The binder, a nanobody, covered a largely helical surface of a bacterial carboxymuconolactone decarboxylase-like domain-containing protein. One part of this surface offered leucine, proline and tyrosine side chains bordered by charged residues, while another was rich in arginine and lysine.

Target sequence: MSDTPDVAYLPDIYLGIRDRYPQVADALDGLGRAGEQAGPLDEREQRLTTLGIAVGALAKGAVRSNVRKALGVGCTAEEIRHVAVLAITTAGFPSAVAAMGWIDDVLAEEA

Starting binder sequence: QVQLQESGGGLVQPGGSLRLSCAASGFIFSENWMSWVRQAPEKGLEWVSTINQDGDETYYKDSVKGRFTVSRDNAKNTLYLQMNSLKPEDAAQYYCARDGLDDDDFGFGSIDLRGQGTQVTVSS

Modelled complex:
């Protein structure tokens, strides 16, 4: 799969699914909301946590997406980078460096 | 602390027009994709339209394409929905939402509803 997906095409596909399968979309939104409300973490804590999960899974798209979402709730670039530094000893140095690269790319795009 | 407040709904005749507004606060509006959803009585939420951070990519459900226009003003932290050629099936409570969608991940996108919505009624 290309490292540079066709950005304009992916949202069209996803939103088409929301249009055609609204009950599935509704269930997915409900599950997400339940997860967010299930415990005491605030929105900022949740975004840094889900970023860490995406880094550990080495999921490039999810890492990039969670950086943008963390910025959107007021997390700083310093906080976001620190998540990847924590991965050095928990997911391994090569994986952490890959995630740092993805994080830096998004931070540069949003600057 | 996140707040979304919808306005601009009302009663219109078929073929009429309305412009909905959504005032946002408590988060960085320009960093978020935003969506309009609607809910008719005894129905689930229905996605209507989505717009990216800069407003240069817009998406619409098929039944409103060509009639509705989503836009945003990041300097005013405001989302808009221009609704033209309104039909009885467009009657619903309209909500704006932060959208978890972005260009990078199909993942778990969620619609974050915070407002009371604004009622659109289309009467013959």
């Amino acid at each position: 799969m290309s490292d540079t997906p066709d950005v304009a095409y992916l949202p069209d596909i996803y939103l088409g699914i929301r249009d055609r399968y609204p009950q599935v979309a509704d269930a997915l939104d409900g599950l997400g909301r339940a997860g967010e409300q299930a415990g005491p973490l605030d929105e900022r804590e949740q975004r840094l946590t889900t970023l860490g999960i995406a880094v550990g899974a080495l999921a490039k798209g999810a890492v990039r997406s969670n950086v943008r979402k963390a910025l959107g709730v007021g997390c700083t670039a310093e906080e976001i980078r620190h998540v990847a530094v924590l991965a050095i000893t928990t997911a391994g140095f090569p994986s952490a460096v890959a995630a740092m690269g993805w994080i830096d790319d998004v931070l540069a795009e949003e600057a | 602390q996140v707040q979304l407040q919808e306005s601009g709904g009302g009663l219109v005749q078929p073929g009429g027009s309305l412009r909905l507004s959504c005032a946002a606060s408590g988060f960085i509006f320009s960093e978020n994709w935003m969506s309009w959803v609607r809910q008719a009585p005894e129905k689930g939420l229905e996605w209507v339209s989505t717009i990216n951070q800069d407003g240069d990519e817009t998406y619409y459900k098929d039944s409103v394409k060509g009639r509705f226009t989503v836009s945003r003003d990041n300097a005013k932290n405001t989302l808009y929905l221009q609704m033209n050629s309104l039909k009885p099936e467009d009657a619903a409570q309209y909500y704006c939402a932060r959208d978890g969608l972005d260009d990078d991940d199909f993942g778990f996108g969620s619609i974050d509803l915070r407002g009371q919505g604004t009622q659109v009624t289309v009467s013959s």

Residues are numbered sequentially along each chain, without an antibody numbering scheme. At the start, the binder's CDR3 loop lay against target Tyr14 and its neighbours and paired aspartates with target Arg64, Arg68 and Lys69. CDR2 and the framework covered target Leu15, and CDR1 reached target Gly72.

Every structure and binding outcome described here came from computation, not experiment. Each design was made from, and compared with, the best sequence up to that point, called the parent sequence.

## Design 1: Y59F+D102I

Predicted binding was sharply reduced by Y59F+D102I. In the parent sequence, Tyr59 rested on target Pro11, Asp12 and Leu15, while Asp102 formed a hydrogen bond to target Ser65 and a salt bridge with Lys69. The variant could not be placed reliably. Isoleucine can make neither polar interaction, a plausible cost, although the swaps were not separated.

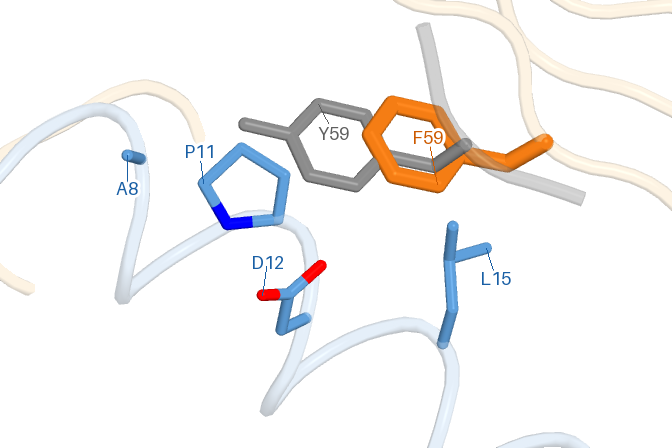
The Y59F swap, with the old side chain in gray, the new one in orange and target Ala8, Pro11, Asp12 and Leu15 in blue. Here and below, any dashes link polar atoms that lie close in one sampled model; the text counts only contacts that most of the models share.

## Design 2: D102N

D102N left predicted binding essentially unchanged and was not kept. Asparagine gave up the salt bridge to target Lys69 but hydrogen-bonded to both the side chain and backbone of target Ser65 and touched Arg68. A neutral polar group therefore seemed sufficient here.

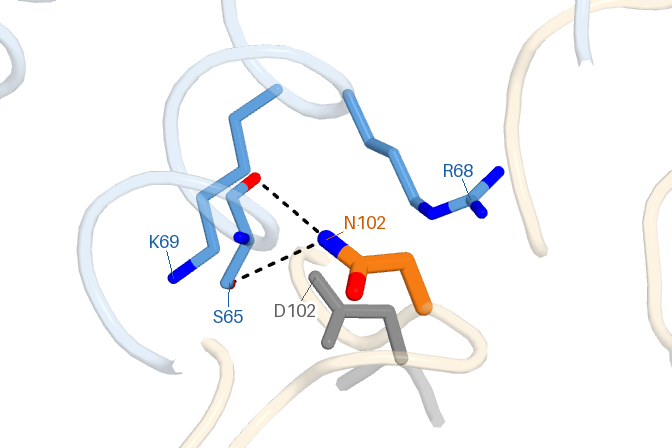
D102N beside target Ser65, Arg68 and Lys69.

## Design 3: I111D

The predicted effect of I111D was strongly negative. Binder Ile111 had lain against target Arg18 and Asp29, with its backbone hydrogen-bonded to the latter. No dependable binding geometry emerged for the variant, possibly because the new carboxylate repelled Asp29.

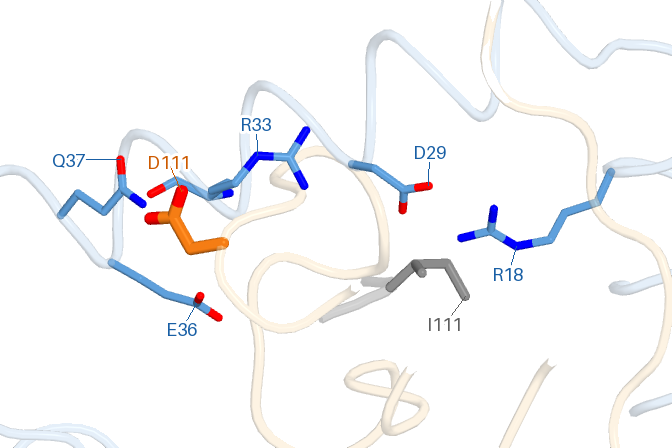
I111D laid onto the parent's pose, near target Arg18, Asp29, Arg33 and Glu36.

## Design 4: T50H

Predicted affinity fell with T50H. This CDR2 position exchanged contact with target Leu15 for contact with Tyr14. Binder Leu101 also left Leu15, and the framework lost some contact with target Asp19, suggesting that the larger ring displaced its neighbours.

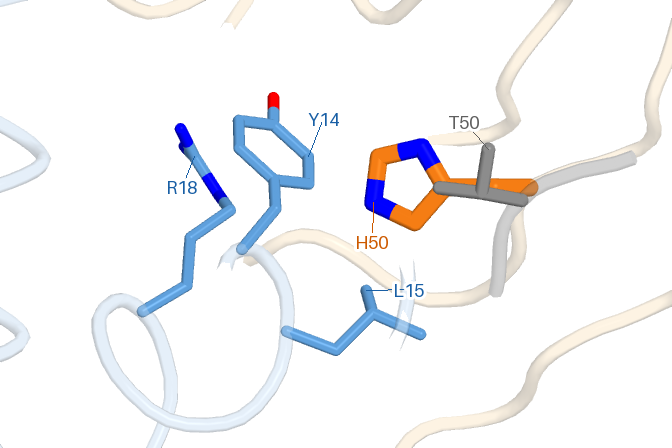
T50H beside target Tyr14, Leu15 and Arg18.

## Design 5: L101F

L101F was predicted to boost binding greatly. Leucine at this CDR3 position had touched target Pro11, Tyr14 and Leu15, whereas phenylalanine covered Leu10, Pro11 and Tyr14. The broad ring probably fitted this nonpolar patch better. Binder Asp99 also gained a hydrogen bond to target Tyr14, and binder Asp102 a salt bridge to target Arg68, although CDR1 left Gly72. This design became the parent sequence.

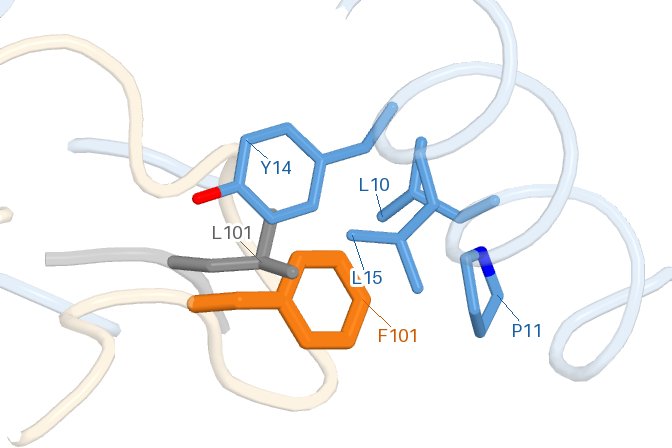
L101F among target Leu10, Pro11, Tyr14 and Leu15.

## Design 6: G107Y+G109H

Together, G107Y+G109H were predicted to destabilize the complex. The backbone of binder Gly107 had hydrogen-bonded to target Tyr14 and Arg18, and that of binder Gly109 to target Asp29. Afterwards His109 took over the Tyr14 and Arg18 bonds, while Tyr107 only grazed target Ala62. Replacing flexible glycines with large residues appeared to rearrange the loop.

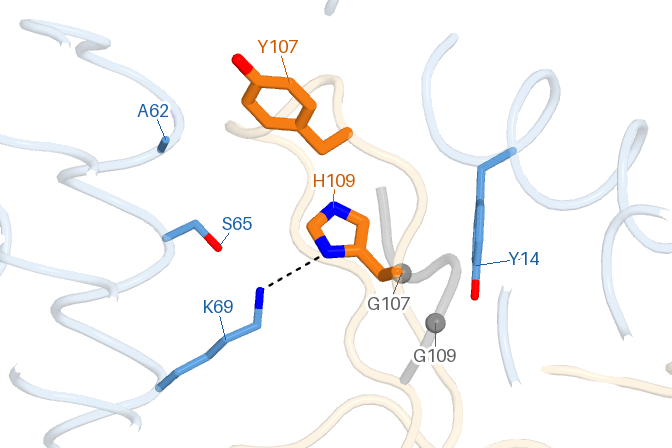
G107Y+G109H, with the old binder laid onto the new pose, near target Tyr14, Ala62, Ser65 and Lys69.

## Design 7: Y59N+S110R

With Y59N+S110R, predicted binding was reduced. Binder Asn59 still reached target Leu15 but no longer Pro11. Binder Arg110 gained a salt bridge to target Glu36 and packed along Asp29, Gly32 and Arg33, but its backbone bond moved from Asp29 to Tyr14, and binder Phe108 lost contact with that tyrosine. Either the missing ring at position 59 or the shifted loop may have outweighed the new charge pair.

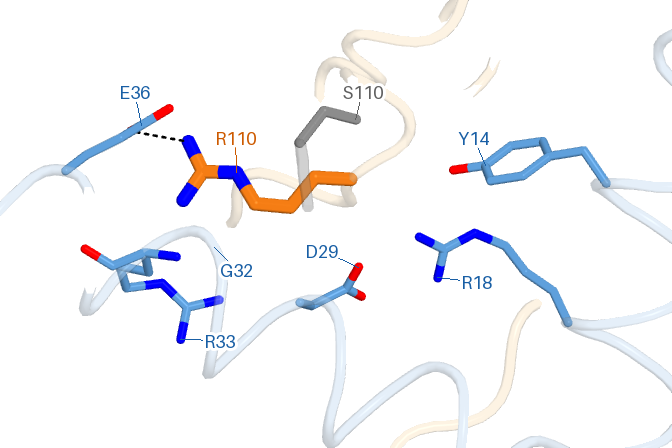
S110R near target Tyr14, Asp29, Gly32, Arg33 and Glu36.

## Design 8: F108W

F108W had a negative predicted effect. Tryptophan kept the phenylalanine's contacts with target Tyr14, Ile17, Arg18 and Leu28, reached Ala25 and hydrogen-bonded to Asp29. Elsewhere, binder Asp102 lost its polar links to target Ser65 and Lys69, and binder Leu45 its backbone bond to target Asp26. In this parent sequence, those losses may have exceeded the local gain.

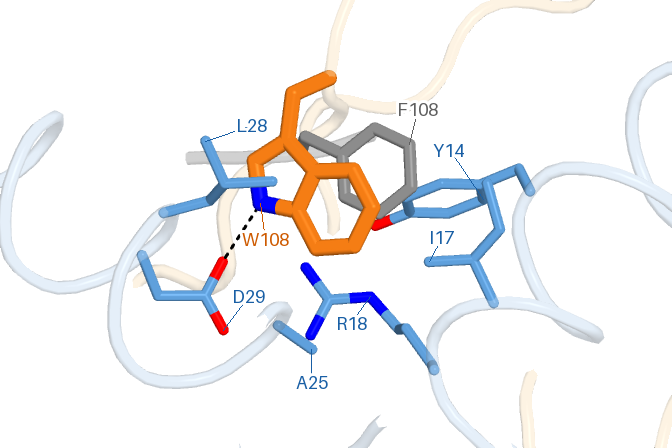
F108W among target Tyr14, Ile17, Arg18, Ala25, Leu28 and Asp29.

## Design 9: G100Q+G107F

Predicted affinity fell steeply with G100Q+G107F. Binder Gln100 preserved the backbone bond to target Lys69. Binder Phe107 lay against that lysine and lacked the glycine's bonds to target Tyr14 and Arg18, while binder Ser110 and Ile111 lost theirs to target Asp29. Disrupted backbone anchoring was a likely cause, and either swap could have contributed.

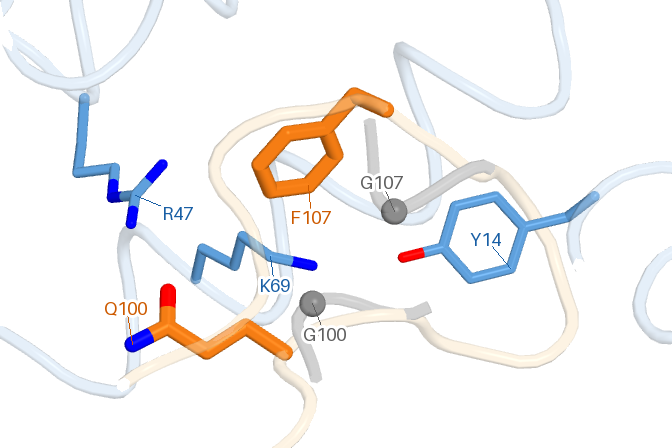
G100Q+G107F near target Tyr14, Arg47 and Lys69.

## Design 10: G107W

G107W was predicted to diminish binding. The backbone bonds to target Tyr14 and Arg18 disappeared, and the tryptophan found no lasting partner. This single swap supported the inference that the loop needed glycine's small size or flexibility at position 107 to approach the helix.

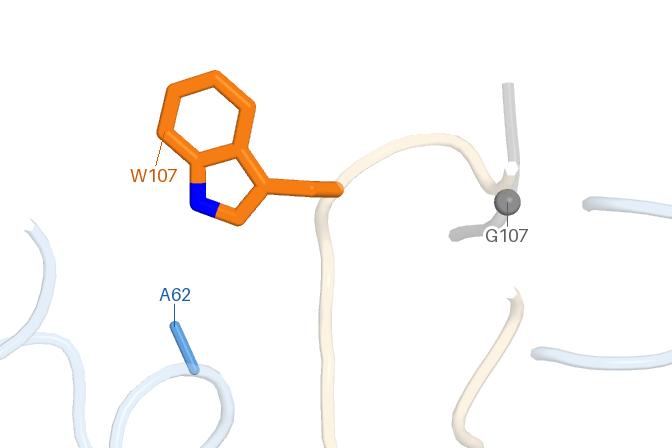
G107W, with the old binder laid onto the new pose, near target Ala62.

## Design 11: N32F+F108W

Predicted binding was improved by N32F+F108W. Binder Asn32 had made no persistent contact, but Phe32 packed against target Lys69 and Gly72, and binder Ile28 and Glu31 returned to Gly72. Trp108 again added target Ala25 and a hydrogen bond to Asp29. Because F108W alone had been unfavourable, Phe32 made the difference, perhaps by securing CDR1. Both swaps entered the parent sequence.

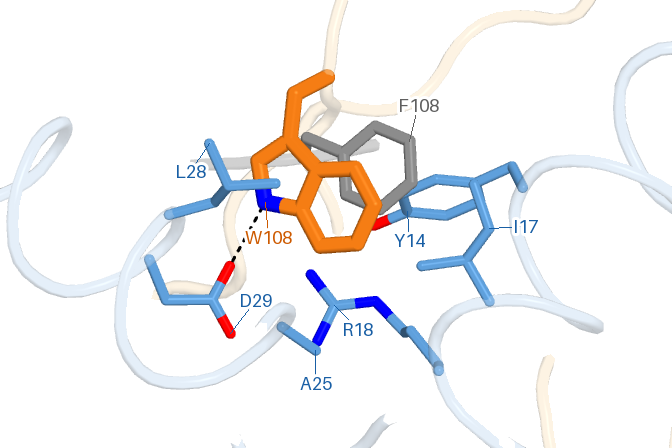
The F108W swap of this pair, with target Tyr14, Ile17, Arg18, Ala25, Leu28 and Asp29.

## Design 12: D99Q+I111L

D99Q+I111L was predicted to destabilize the complex severely. Binder Asp99 had touched and hydrogen-bonded to target Tyr14, and the backbone of binder Ile111 had bonded to target Asp29. The variant's placement was too uncertain to assign contacts, so it remained unclear why these modest swaps cost so much.

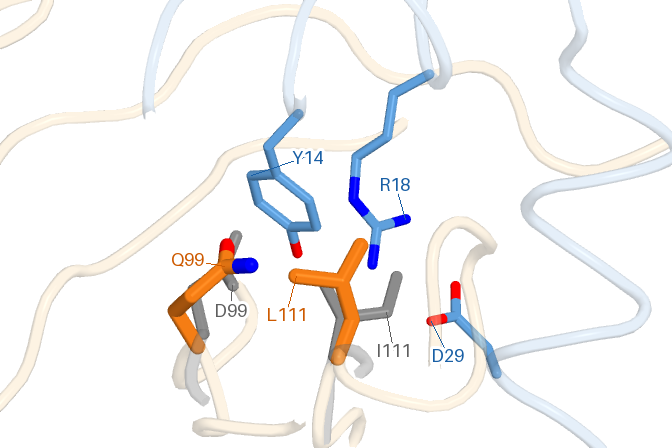
D99Q+I111L laid onto the parent's pose, near target Tyr14, Arg18 and Asp29.

## Design 13: I28L

The predicted effect of I28L was neutral, and isoleucine was retained. Both residues touched target Gly72 and formed a hydrogen bond to it between main chains, an interaction that probably depended little on side-chain branching.

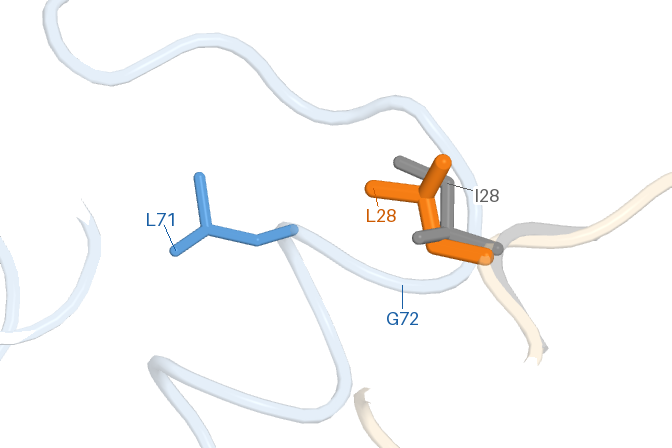
I28L beside target Leu71 and Gly72.

## Design 14: W108F

Predicted affinity fell on reverting with W108F. Phenylalanine retained only target Leu28, losing Tyr14, Ile17, Arg18, Ala25 and the hydrogen bond to Asp29. With Phe32 in the binder, the larger indole and its NH donor apparently suited this site better. The preference was opposite to that in design 8, so it depended on the rest of the binder.

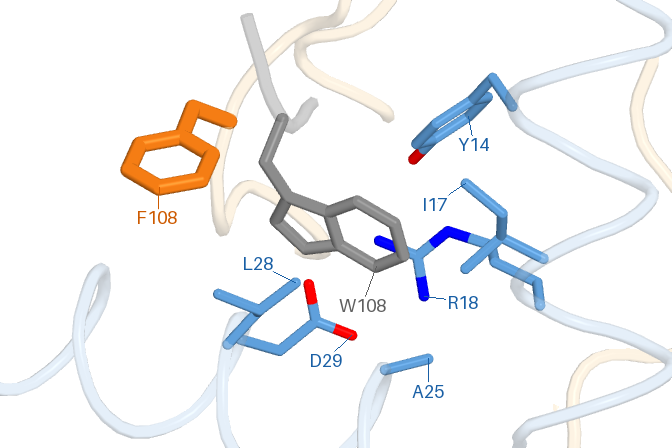
W108F among target Tyr14, Ile17, Arg18, Ala25, Leu28 and Asp29.

## Design 15: F32K

F32K was predicted to diminish binding greatly. Lysine did not maintain the ring's contacts with target Lys69 and Gly72, and binder Ile28 and Glu31 also came away from Gly72. Lost packing, perhaps compounded by repulsion from Lys69, was consistent with Phe32 acting as an anchor for CDR1.

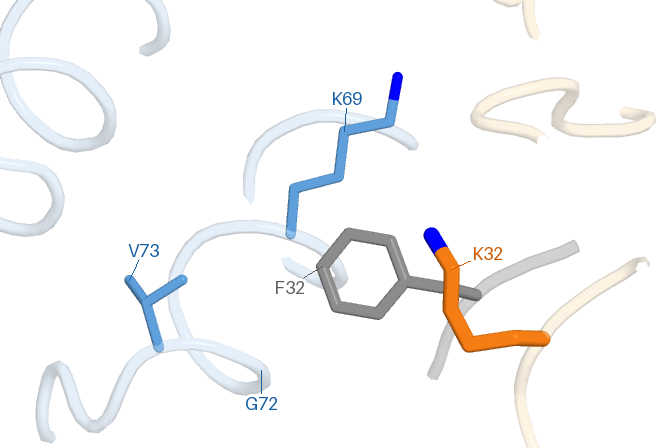
F32K near target Lys69, Gly72 and Val73.

## Design 16: F101L+W108F

The double reversion F101L+W108F reduced predicted binding. Binder Leu101 touched target Tyr14 and Leu15 but left Leu10 and Pro11 behind, and binder Phe108 held only target Leu28. Binder Asp99 also lost Tyr14. The smaller side chains seemed to cover the nonpolar surface less well, in line with designs 5 and 14.

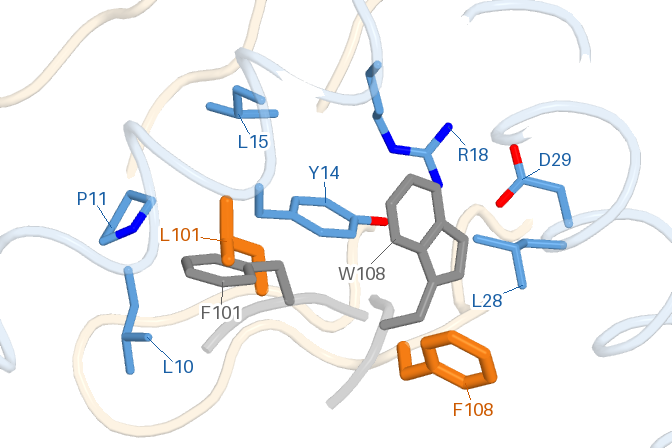
F101L+W108F with target Leu10, Pro11, Tyr14, Leu15, Leu28 and Asp29.

## Design 17: W108F+G109F

For W108F+G109F, the predicted effect was negative. Binder Phe108 kept only target Tyr14 and Leu28. Binder Gly109 had made slight contact with Tyr14, and Phe109 merely brushed target Tyr14, Arg18 and Asp29. A neighbouring ring apparently could not replace the tryptophan, although any separate cost of G109F was unresolved.

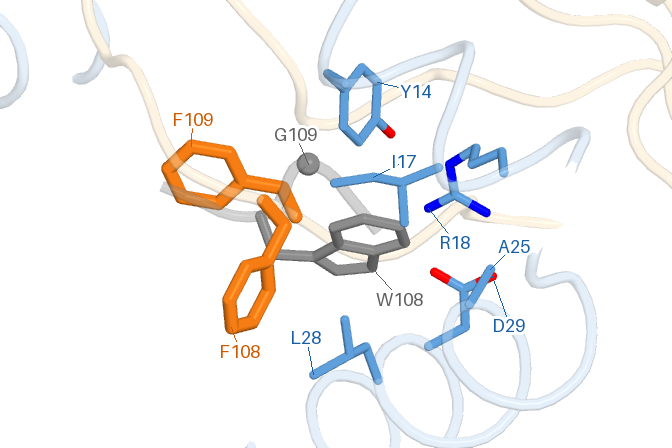
W108F+G109F near target Tyr14, Arg18, Leu28 and Asp29.

## Design 18: E31K+F106N

Predicted affinity rose with E31K+F106N. Binder Glu31 had sat close to the like charge of target Glu110. Lys31 instead formed a salt bridge with Glu110 and a hydrogen bond to its backbone, while still touching target Gly72. Binder position 106 contacted target Leu10 before and after. The charge reversal was the more evident explanation, but neither swap was tested alone. Both were kept.

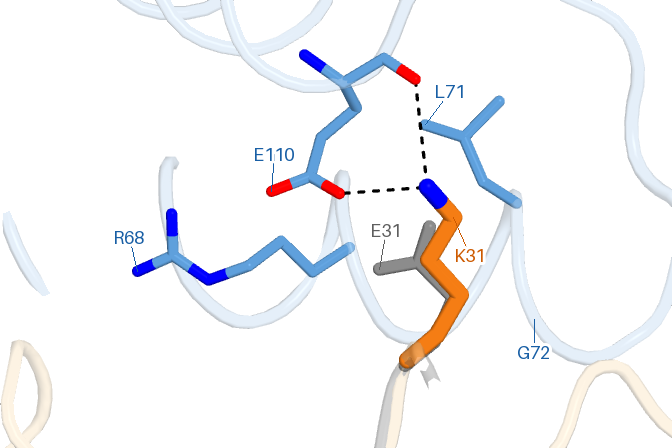
E31K near target Arg68, Leu71, Gly72 and Glu110.

## What the predictions favoured

Design 18 was the best overall. It carried E31K+N32F+L101F+F106N+F108W, its modelled interface was confident, and its predicted binding was greatly improved over the start.

Final binder sequence: QVQLQESGGGLVQPGGSLRLSCAASGFIFSKFWMSWVRQAPEKGLEWVSTINQDGDETYYKDSVKGRFTVSRDNAKNTLYLQMNSLKPEDAAQYYCARDGFDDDDNGWGSIDLRGQGTQVTVSS

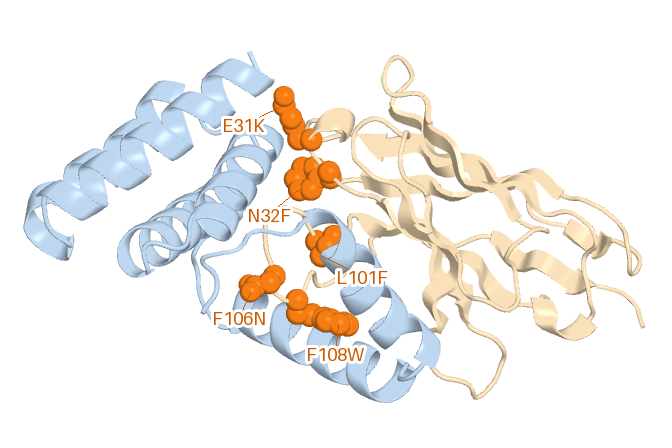
The whole final complex, with the target in pale blue, the binder in pale orange and the side chains that differ from the start as orange spheres.

The predictions favoured aromatic anchors on the binder: Phe101 on target Leu10, Pro11 and Tyr14, Phe32 on target Lys69 and Gly72, and Trp108 between target Tyr14 and Asp29. Tryptophan was preferred only when Phe32 was present. Around these anchors, the best model had complementary charges, with binder Asp102 and Asp104 facing the target's Arg64 and Arg68 patch and binder Lys31 facing target Glu110. Asparagine was tolerated at binder position 102, and leucine at 28.

The predictions also favoured keeping the binder's Gly107, Thr50 and Ile111, with the CDR3 backbone close enough to bond to target Tyr14, Arg18 and Asp29. They argued against aromatic residues at binder position 107, histidine at 50, lysine at 32 and aspartate at 111. Binder Tyr59 and Asp99 also appeared worth retaining, although they were changed only alongside other swaps.